# Designing a nanobody against a Chloroflexus ASCH domain

The target is an ASCH domain-containing protein from Chloroflexus, possibly just one domain of it.

Target sequence: MQLSPQLWQQIIAATQSQPTWHERLSRWYHTQSNPTIHLVILREPYLSRILSGQKRIESRFAHDRRPPFGRVAVGDILLLKGAGGPLAGLALATEVISRPLSAGEIHEIRRAYEHDLAIADPDFWSAHATARYVTLVWIDDVWPLPPLPLPRRDRRGWVIVQR

Starting nanobody (VHH): QVQLQESGGGLVQAGGSLRLSCKASGIIVSDYYNTWYRQAPGKERELVALILPGGFTITVDSVKGRFTISRDNVQNTVYLEMNNLKPEDTAVYYCNATSYDSDEEYWGQGTQVTVSS

Here is the predicted structure of the unmutated complex.
């Protein structure tokens, strides 16, 4: 997926007050350097909970190996977008687990990470009870952005971004 | 018909407090990104504070620690609590509700805040 040059300039300009983020994005944009950039689509309240620091881990459960499974590395950049909403933040992936799930392993995931996952949906764990793959991404260095609209699209929850 | 009505403005001495209210009709405020803007004479309108549908709030550095945005979903009202007011806070304050999903944006007519020294 590609974002327009105009949108990249808006994102980079929005980081002017944070020199670390400004340099990080400027360098990536001009060099196509290593971190992969991900567009992470989040429903409320999970977007707000990431932005506030309450939700420190993002999880994706699936029945197949769709992104983000096996596609996220430590140091990757996360563009935090609301589902049906704008781009509203930046973050870094600081730890990643991607692995297949055997029967019952979801209970271990819940036991270990439920607090940092900050789950709001009472049906969350039952809805994922038969998932065969999990990706857990630790989120840090969160920087909220003024809302930046993106072109209307797409039903995916996680998209790898190309310059 | 959608309406946002600001109230709570007025004249206050430096160091004082005001609470602005933005009562909405025709929308449910918690479905929207809710923002307070202000515009001083001869200046561009500027964002002051924002609350996301999920409750995350942002305030600009110039008012951080002094202003708090909040929302009452039962009253369908967005608030701006302003403390330790300074003369540079003098402006017309506008509430805004934006939905990016439906390309909706609504503005109130504004309320004057005047801070005397």
């Amino acid at each position: 997926m590609q974002l327009s040059p105009q949108l990249w300039q808006q994102i980079i300009a929005a980081t002017q007050s944070q020199p670390t983020w400004h340099e990080r994005l400027s360098r990536w944009y001009h060099t196509q350097s290593n971190p992969t950039i991900h567009l992470v689509i989040l429903r409320e309240p999970y977007l707000s909970r990431i932005l506030s620091g309450q939700k420190r881990i993002e999880s994706r459960f699936a029945h197949d190996r769709r992104p983000p499974f096996g596609r996220v590395a430590v140091g990757d950049i996360l563009l935090l977008k609301g589902a049906g909403g704008p781009l509203a933040g930046l973050a870094l992936a600081t730890e990643v687990i991607s692995r297949p799930l055997s029967a019952g392993e979801i209970h271990e995931i819940r036991r270990a990470y439920e607090h940092d996952l900050a789950i709001a949906d009472p049906d969350f764990w039952s809805a994922h009870a038969t998932a065969r793959y999990v990706t857990l991404v630790w989120i840090d260095d969160v920087w909220p952005l003024p809302p930046l609209p993106l072109p209307r699209r797409d039903r995916r929850g996680w998209v790898i971004v190309q310059r | 018909q959608v309406q946002l009505q600001e109230s709570g403005g007025g004249l206050v001495q430096a160091g004082g407090s005001l609470r602005l209210s933005c009562k909405a009709s025709g929308i449910i405020v918690s479905d929207y990104y809710n923002t307070w803007y202000r515009q001083a004479p001869g200046k561009e309108r500027e964002l002051v504070a924002l609350i996301l549908p999920g409750g995350f709030t942002i305030t600009v550095d110039s008012v951080k620690g002094r202003f708090t945005i909040s929302r009452d979903n039962v009253q369908n009202t967005v608030y701006l609590e302003m403390n330790n007011l300074k003369p540079e806070d003098t402006a017309v304050y506008y509430c805004n509700a934006t939905s990016y999903d439906s390309d909706e944006e609504y503005w109130g007519q504004g309320t004057q805040v005047t801070v005397s020294s």

The site comprises a helix carrying Leu47, Ser48, Leu51 and Ser52, the neighbouring Glu44, a glycine-rich stretch from Gly82 to Pro86, and a proline-rich loop around Pro147. Numbering is sequential along each chain and follows no antibody scheme.

At the start, the binder's CDR2 lies against Glu44, the helix and the proline-rich loop, while its CDR1 and CDR3 meet the glycine-rich stretch. Each design is made from, and compared with, the best so far, called the template. All structures and binding outcomes here are computed predictions, not measurements.

## 1. Phe56Ile

The model suggests that Phe56Ile lowers affinity for the target. In CDR2, the binder's Phe56 spans the target's Ser48, Leu51, Ser52 and Pro144. Isoleucine keeps the helix contacts but misses Pro144. The binder also shifts, gaining hydrogen bonds to the target's Ala83 and Ser48 but losing its packing on Gly85 and Pro86. The broad ring probably bridges helix and loop better, and the template keeps it.

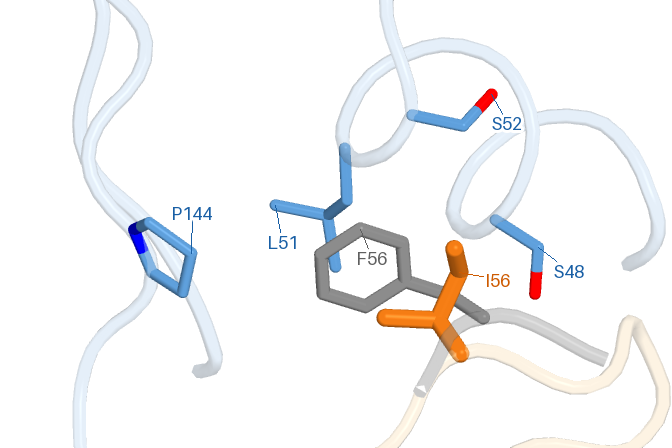
Phe56Ile beside the target's Ser48, Leu51, Ser52 and Pro144, with the old side chain gray, the new one orange and target residues blue. Each close-up shows one of several predicted models, with close polar atoms joined by dashes; the discussion ignores those that don't recur across predictions.

## 2. Gly54Ile

The Gly54Ile variant is predicted to be a much weaker binder than the template. The binder's Gly54, in CDR2, makes a backbone hydrogen bond to the target's Glu44. With isoleucine, the model cannot place the binder reliably. A branched side chain may crowd this close approach or strain the loop, so glycine stays.

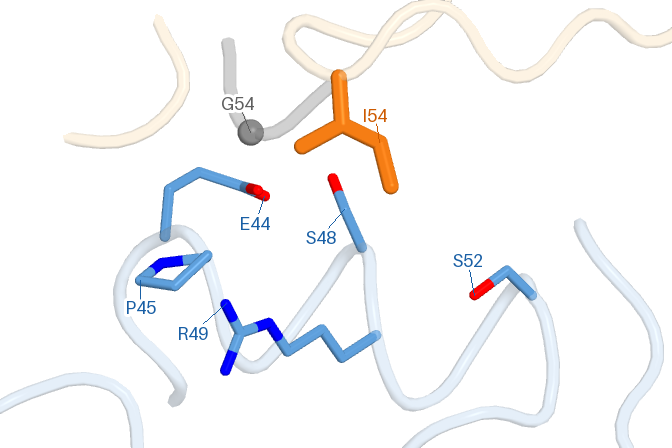
Gly54Ile with the target's Glu44, Pro45, Ser48, Arg49 and Ser52.

## 3. Gly54His

Modelling Gly54His suggests far poorer binding. Histidine could in principle hydrogen-bond to the target's Glu44, as the glycine backbone does, yet no convincing complex emerges. Polarity apparently does not make up for bulk, and the edit is dropped.

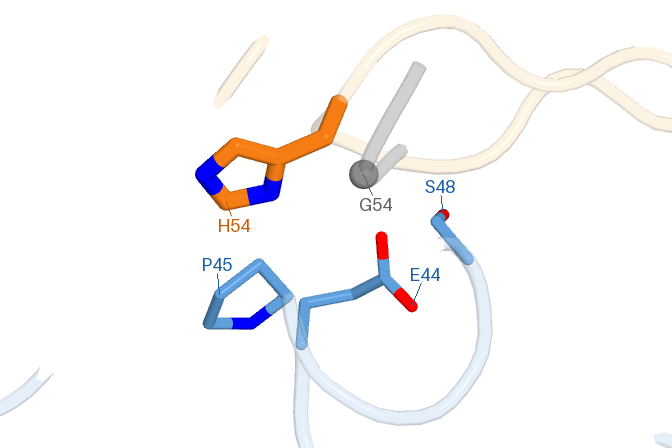
Gly54His with the target's Glu44, Pro45 and Ser48.

## 4. Leu52Met

Leu52Met seems, in the model, to enhance affinity. The binder's Leu52, in CDR2, rests on the target's Leu47, whereas methionine reaches both Leu47 and Leu51. Its longer, flexible chain plausibly fits this hydrophobic face of the helix better, even though the binder's Ile58 loses touch with the target's Pro144. This design becomes the template.

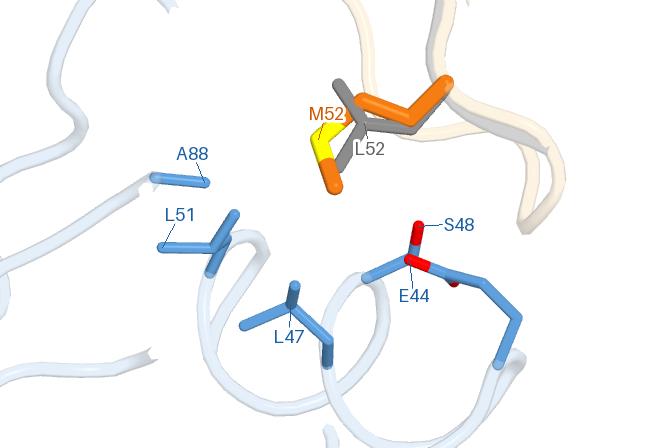
Leu52Met with the target's Glu44, Leu47, Ser48, Leu51 and Ala88.

## 5. Gly54Phe

For Gly54Phe, the computation gives much weaker binding. An aromatic ring now sits where the glycine backbone meets the target's Glu44, and the binder's placement becomes uncertain. This again suggests little tolerance for a side chain, and the template is unchanged.

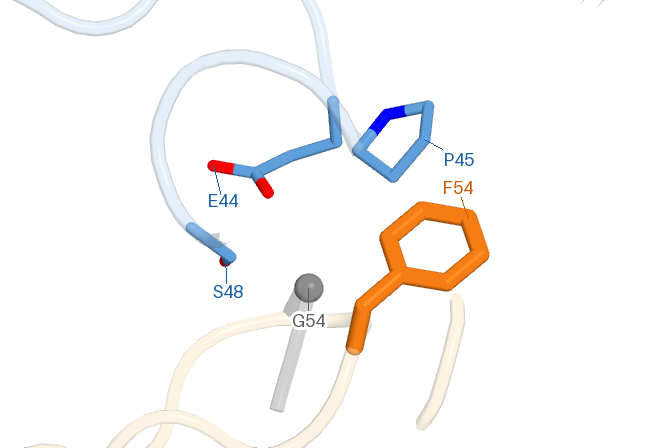
Gly54Phe with the target's Glu44, Pro45 and Ser48.

## 6. Tyr100Asp

The model suggests that Tyr100Asp raises affinity. In CDR3, the binder's Tyr100 lies on the target's Gly85, Pro86 and Pro149. Aspartate instead packs against Arg43 and Glu44 and hydrogen-bonds to the backbone of Glu44 and Gly84.

The binder shifts as well. Its Tyr33 gains the target's Glu44, Gly84 and Gly85, while its Asp101 leaves Gly84 and its Phe56 loses a backbone hydrogen bond to Ser48. A small polar residue may suit this exposed backbone, though the gain could also come from the rearrangement. The edit joins the template.

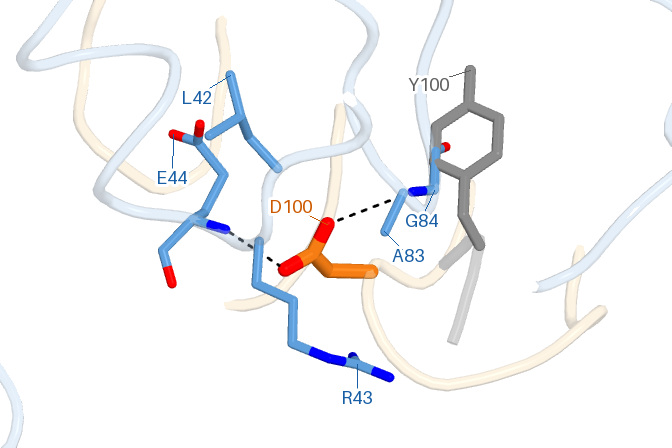
Tyr100Asp, with the old binder laid onto the new pose, beside the target's Leu42, Arg43, Glu44, Ala83 and Gly84.

## 7. Pro53Ile

The Pro53Ile variant is expected to bind far more weakly than the template. Both residues touch the target's Glu44 from CDR2, so the losses lie elsewhere. The binder's Leu50 leaves Pro86, its Met52 leaves Glu44, and its Thr98 loses a hydrogen bond to the Gly84 backbone. Proline restricts the backbone and probably holds the loop in shape, so it stays.

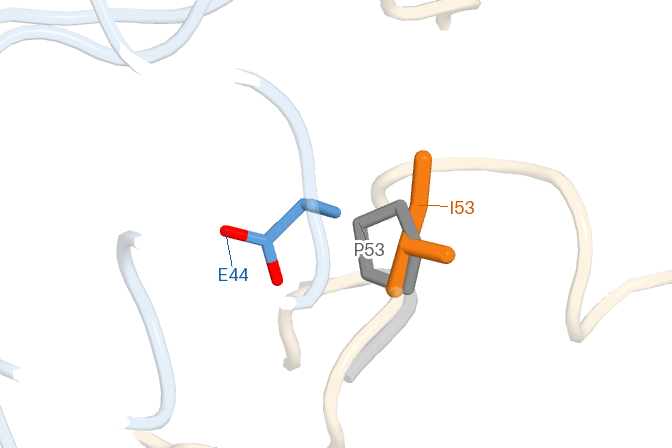
Pro53Ile beside the target's Glu44.

## 8. Pro53Leu

Modelling Pro53Leu suggests much poorer binding. Where proline sits against the target's Glu44, leucine yields no dependable arrangement of the two proteins. Hydrophobicity alone does not appear to replace the compact, rigid ring, and the edit is set aside.

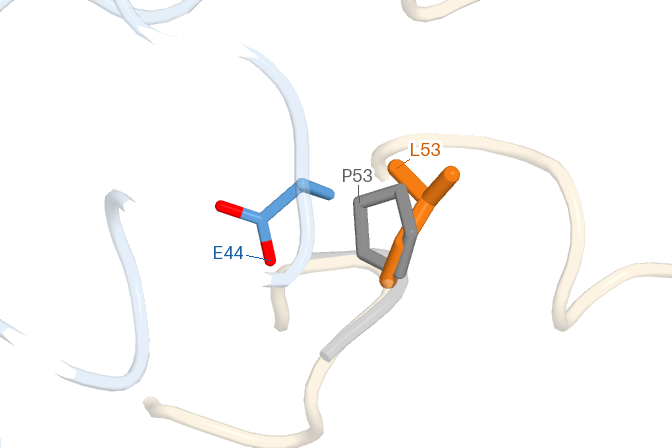
Pro53Leu beside the target's Glu44.

## 9. Met52Ala

Met52Ala seems to diminish predicted affinity sharply. The template's Met52 covers the target's Glu44, Leu47 and Leu51, and with alanine the model finds no convincing complex. Methionine ranks above leucine, and alanine far below methionine, suggesting that this position needs hydrophobic reach. Met52 remains.

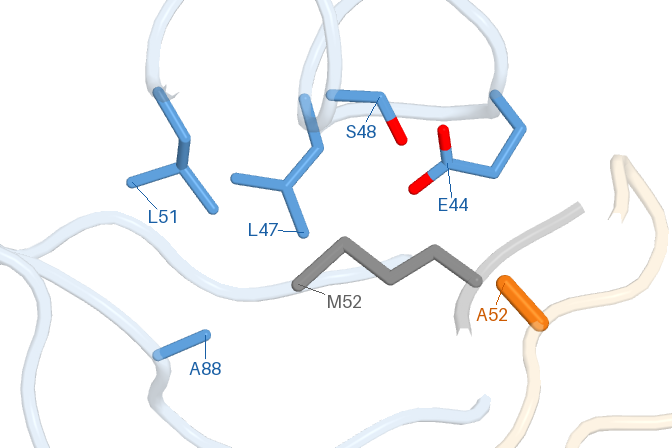
Met52Ala with the target's Glu44, Leu47, Ser48, Leu51 and Ala88.

## 10. Tyr33Asn and Leu50Ile

For Tyr33Asn with Leu50Ile, the computation gives much weaker binding. The binder's Tyr33, in CDR1, covers the target's Glu44 and Gly84 to Pro86, while its Leu50, in CDR2, bridges Pro86 and Pro147. The variant cannot be placed reliably. Losing the ring or moving leucine's branch could each spoil the packing, but their effects cannot be separated. Neither edit is kept.

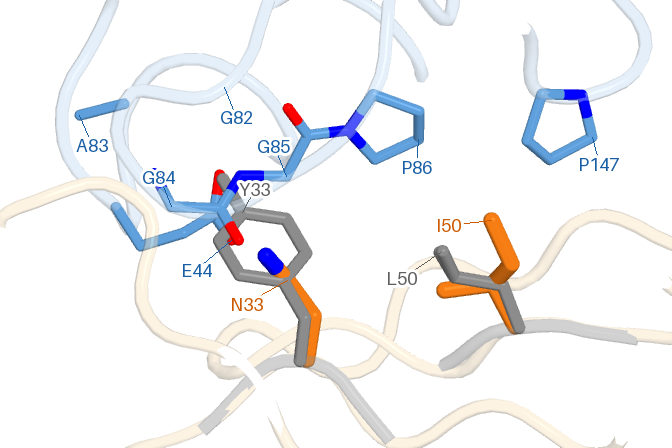
Tyr33Asn and Leu50Ile, laid onto the earlier design's pose, with the target's Glu44, Gly82 to Pro86, and Pro147.

## 11. Thr98Leu and Ser99Asp

The model suggests that Thr98Leu with Ser99Asp raises affinity. In CDR3, the binder's Thr98 hydrogen-bonds to the target's Gly84 backbone, whereas leucine only grazes that residue. Position 99 hardly meets it as either serine or aspartate.

These contacts do not explain the gain, which may be indirect. The binder's Tyr33 and Asp100 leave the target's Glu44 and gain packing on Gly82 and Gly84 respectively, and its Phe56 recovers the backbone hydrogen bond to Ser48. Both edits enter the template, and neither can be credited alone.

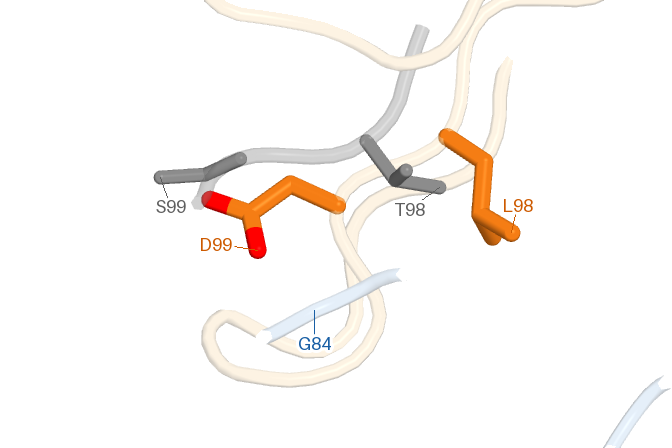
Thr98Leu and Ser99Asp beside the target's Gly84.

## 12. Gly54Asp

The Gly54Asp variant is predicted to be a far weaker binder than the template. Aspartate keeps the backbone hydrogen bond to the target's Glu44 and adds packing on Pro45 and Ser48, but it brings a negative charge close to that glutamate.

Elsewhere, new contacts include a salt bridge from the binder's Asp100 to the target's Lys81, while its Tyr33 loses Gly82 and its Phe56 loses the hydrogen bond to Ser48. Repulsion probably adds to the general cost of replacing this glycine. The template keeps Gly54.

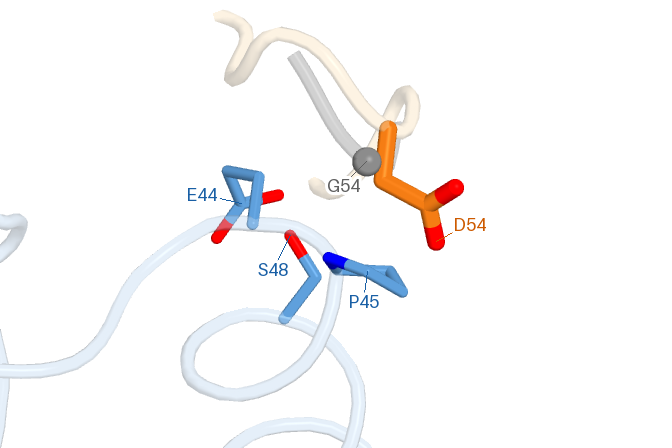
Gly54Asp with the target's Glu44, Pro45 and Ser48.

## 13. Ile58Pro

Modelling Ile58Pro suggests far poorer binding. The binder's Ile58, at the end of CDR2, rests on the target's Pro147, and the variant gives no trustworthy complex. Proline lacks a backbone NH and may distort the strand supporting the loop. Isoleucine is retained.

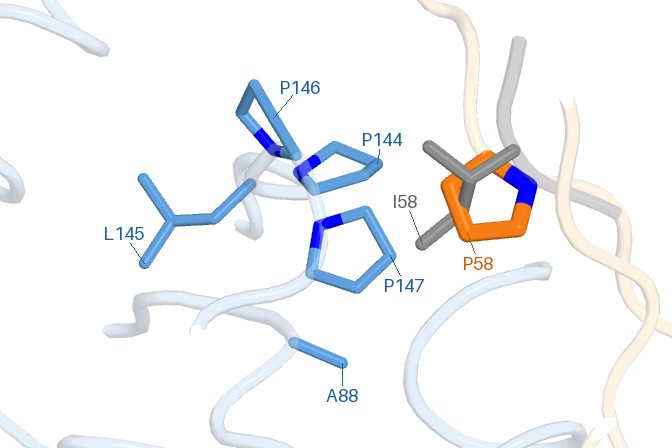
Ile58Pro with the target's Ala88 and Pro144 to Pro147.

## 14. Gly54Asp and Asp100Arg

Gly54Asp with Asp100Arg seems to diminish modelled affinity greatly. In the template, these positions make backbone hydrogen bonds to the target's Glu44 and Gly84 respectively, but the variant has no clear binding mode. Gly54Asp is already very costly alone, so we learn only that arginine does not rescue it. Both edits are dropped.

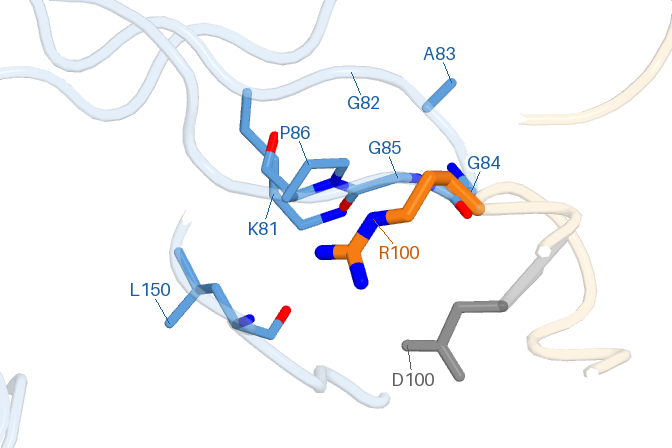
Asp100Arg, laid onto the earlier design's pose, with the target's Lys81 to Pro86 and Leu150.

## 15. Gly54Lys

For Gly54Lys, the computation gives much weaker binding. Lysine could complement the charge of the target's Glu44, which the glycine backbone contacts, yet the model cannot settle on a complex. Since both charges fare poorly, space or backbone geometry probably matters more. Glycine stays.

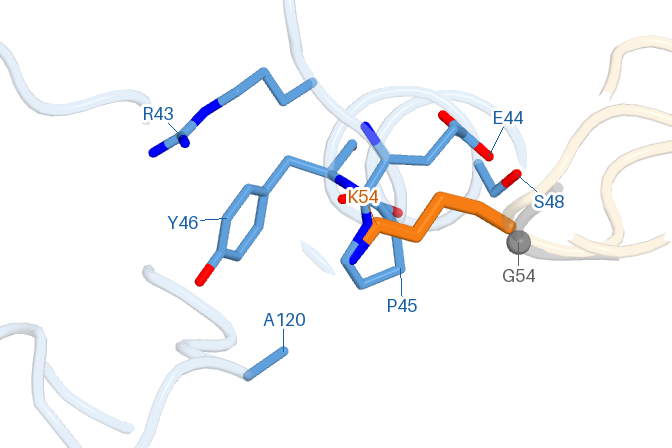
Gly54Lys, laid onto the earlier design's pose, with the target's Arg43 to Tyr46, Ser48 and Ala120.

## 16. Tyr33Lys and Asp100Trp

The model suggests that Tyr33Lys with Asp100Trp greatly lowers affinity. The template's Tyr33 covers the target's Gly82 and Gly84 to Pro86 and hydrogen-bonds to the Ala83 backbone, while its Asp100 sits against Gly84. No reliable complex is found for the variant. Lysine offers no flat surface and tryptophan may crowd the stretch, so either could be responsible. Neither is kept.

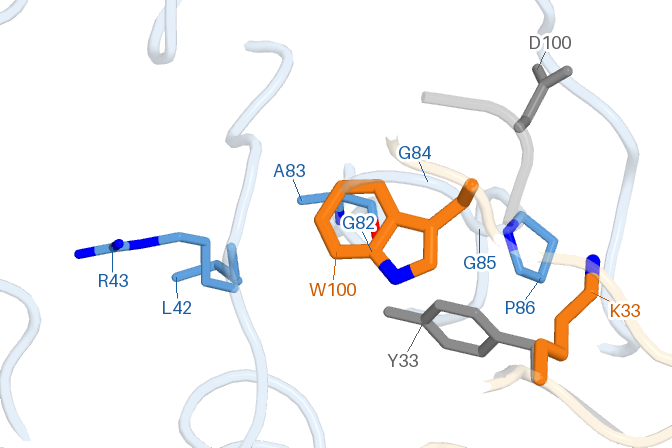
Tyr33Lys and Asp100Trp, laid onto the earlier design's pose, with the target's Leu42, Arg43 and Gly82 to Pro86.

## The resulting design

The overall best is design 11, carrying Leu52Met, Thr98Leu, Ser99Asp and Tyr100Asp. It is predicted to bind far better than the starting nanobody, and its interface is modelled with confidence.

Final sequence: QVQLQESGGGLVQAGGSLRLSCKASGIIVSDYYNTWYRQAPGKERELVALIMPGGFTITVDSVKGRFTISRDNVQNTVYLEMNNLKPEDTAVYYCNALDDDSDEEYWGQGTQVTVSS

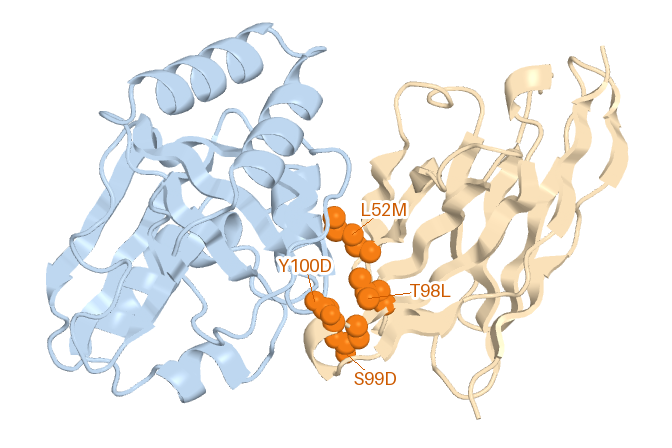
The final complex, with the target pale blue, the binder pale orange and the side chains that differ from the start as orange spheres.

## What this target wants

Along the target's helix, the predictions favor a long hydrophobic side chain at binder position 52, with methionine covering Leu47 and Leu51, and an aromatic ring at 56 reaching across to Pro144. Beside the target's Glu44 they favor the binder's Pro53 and Gly54. The binder's Leu47, Leu50 and Ile58 supply aliphatic packing on the target's Pro147.

The glycine-rich stretch appears to suit a flat ring and partners for its backbone, supplied by the binder's Tyr33, Asp100 and Asp101, although Tyr33 is never edited alone and Asp101 is never edited at all. Leu98 and Asp99 are favored as a pair.

The predictions argue against shortening the side chain at 52, losing the ring at 56, replacing Pro53 with a branched aliphatic residue, or putting proline at 58. Most consistently, they argue against a side chain at 54, whether hydrophobic, polar or charged.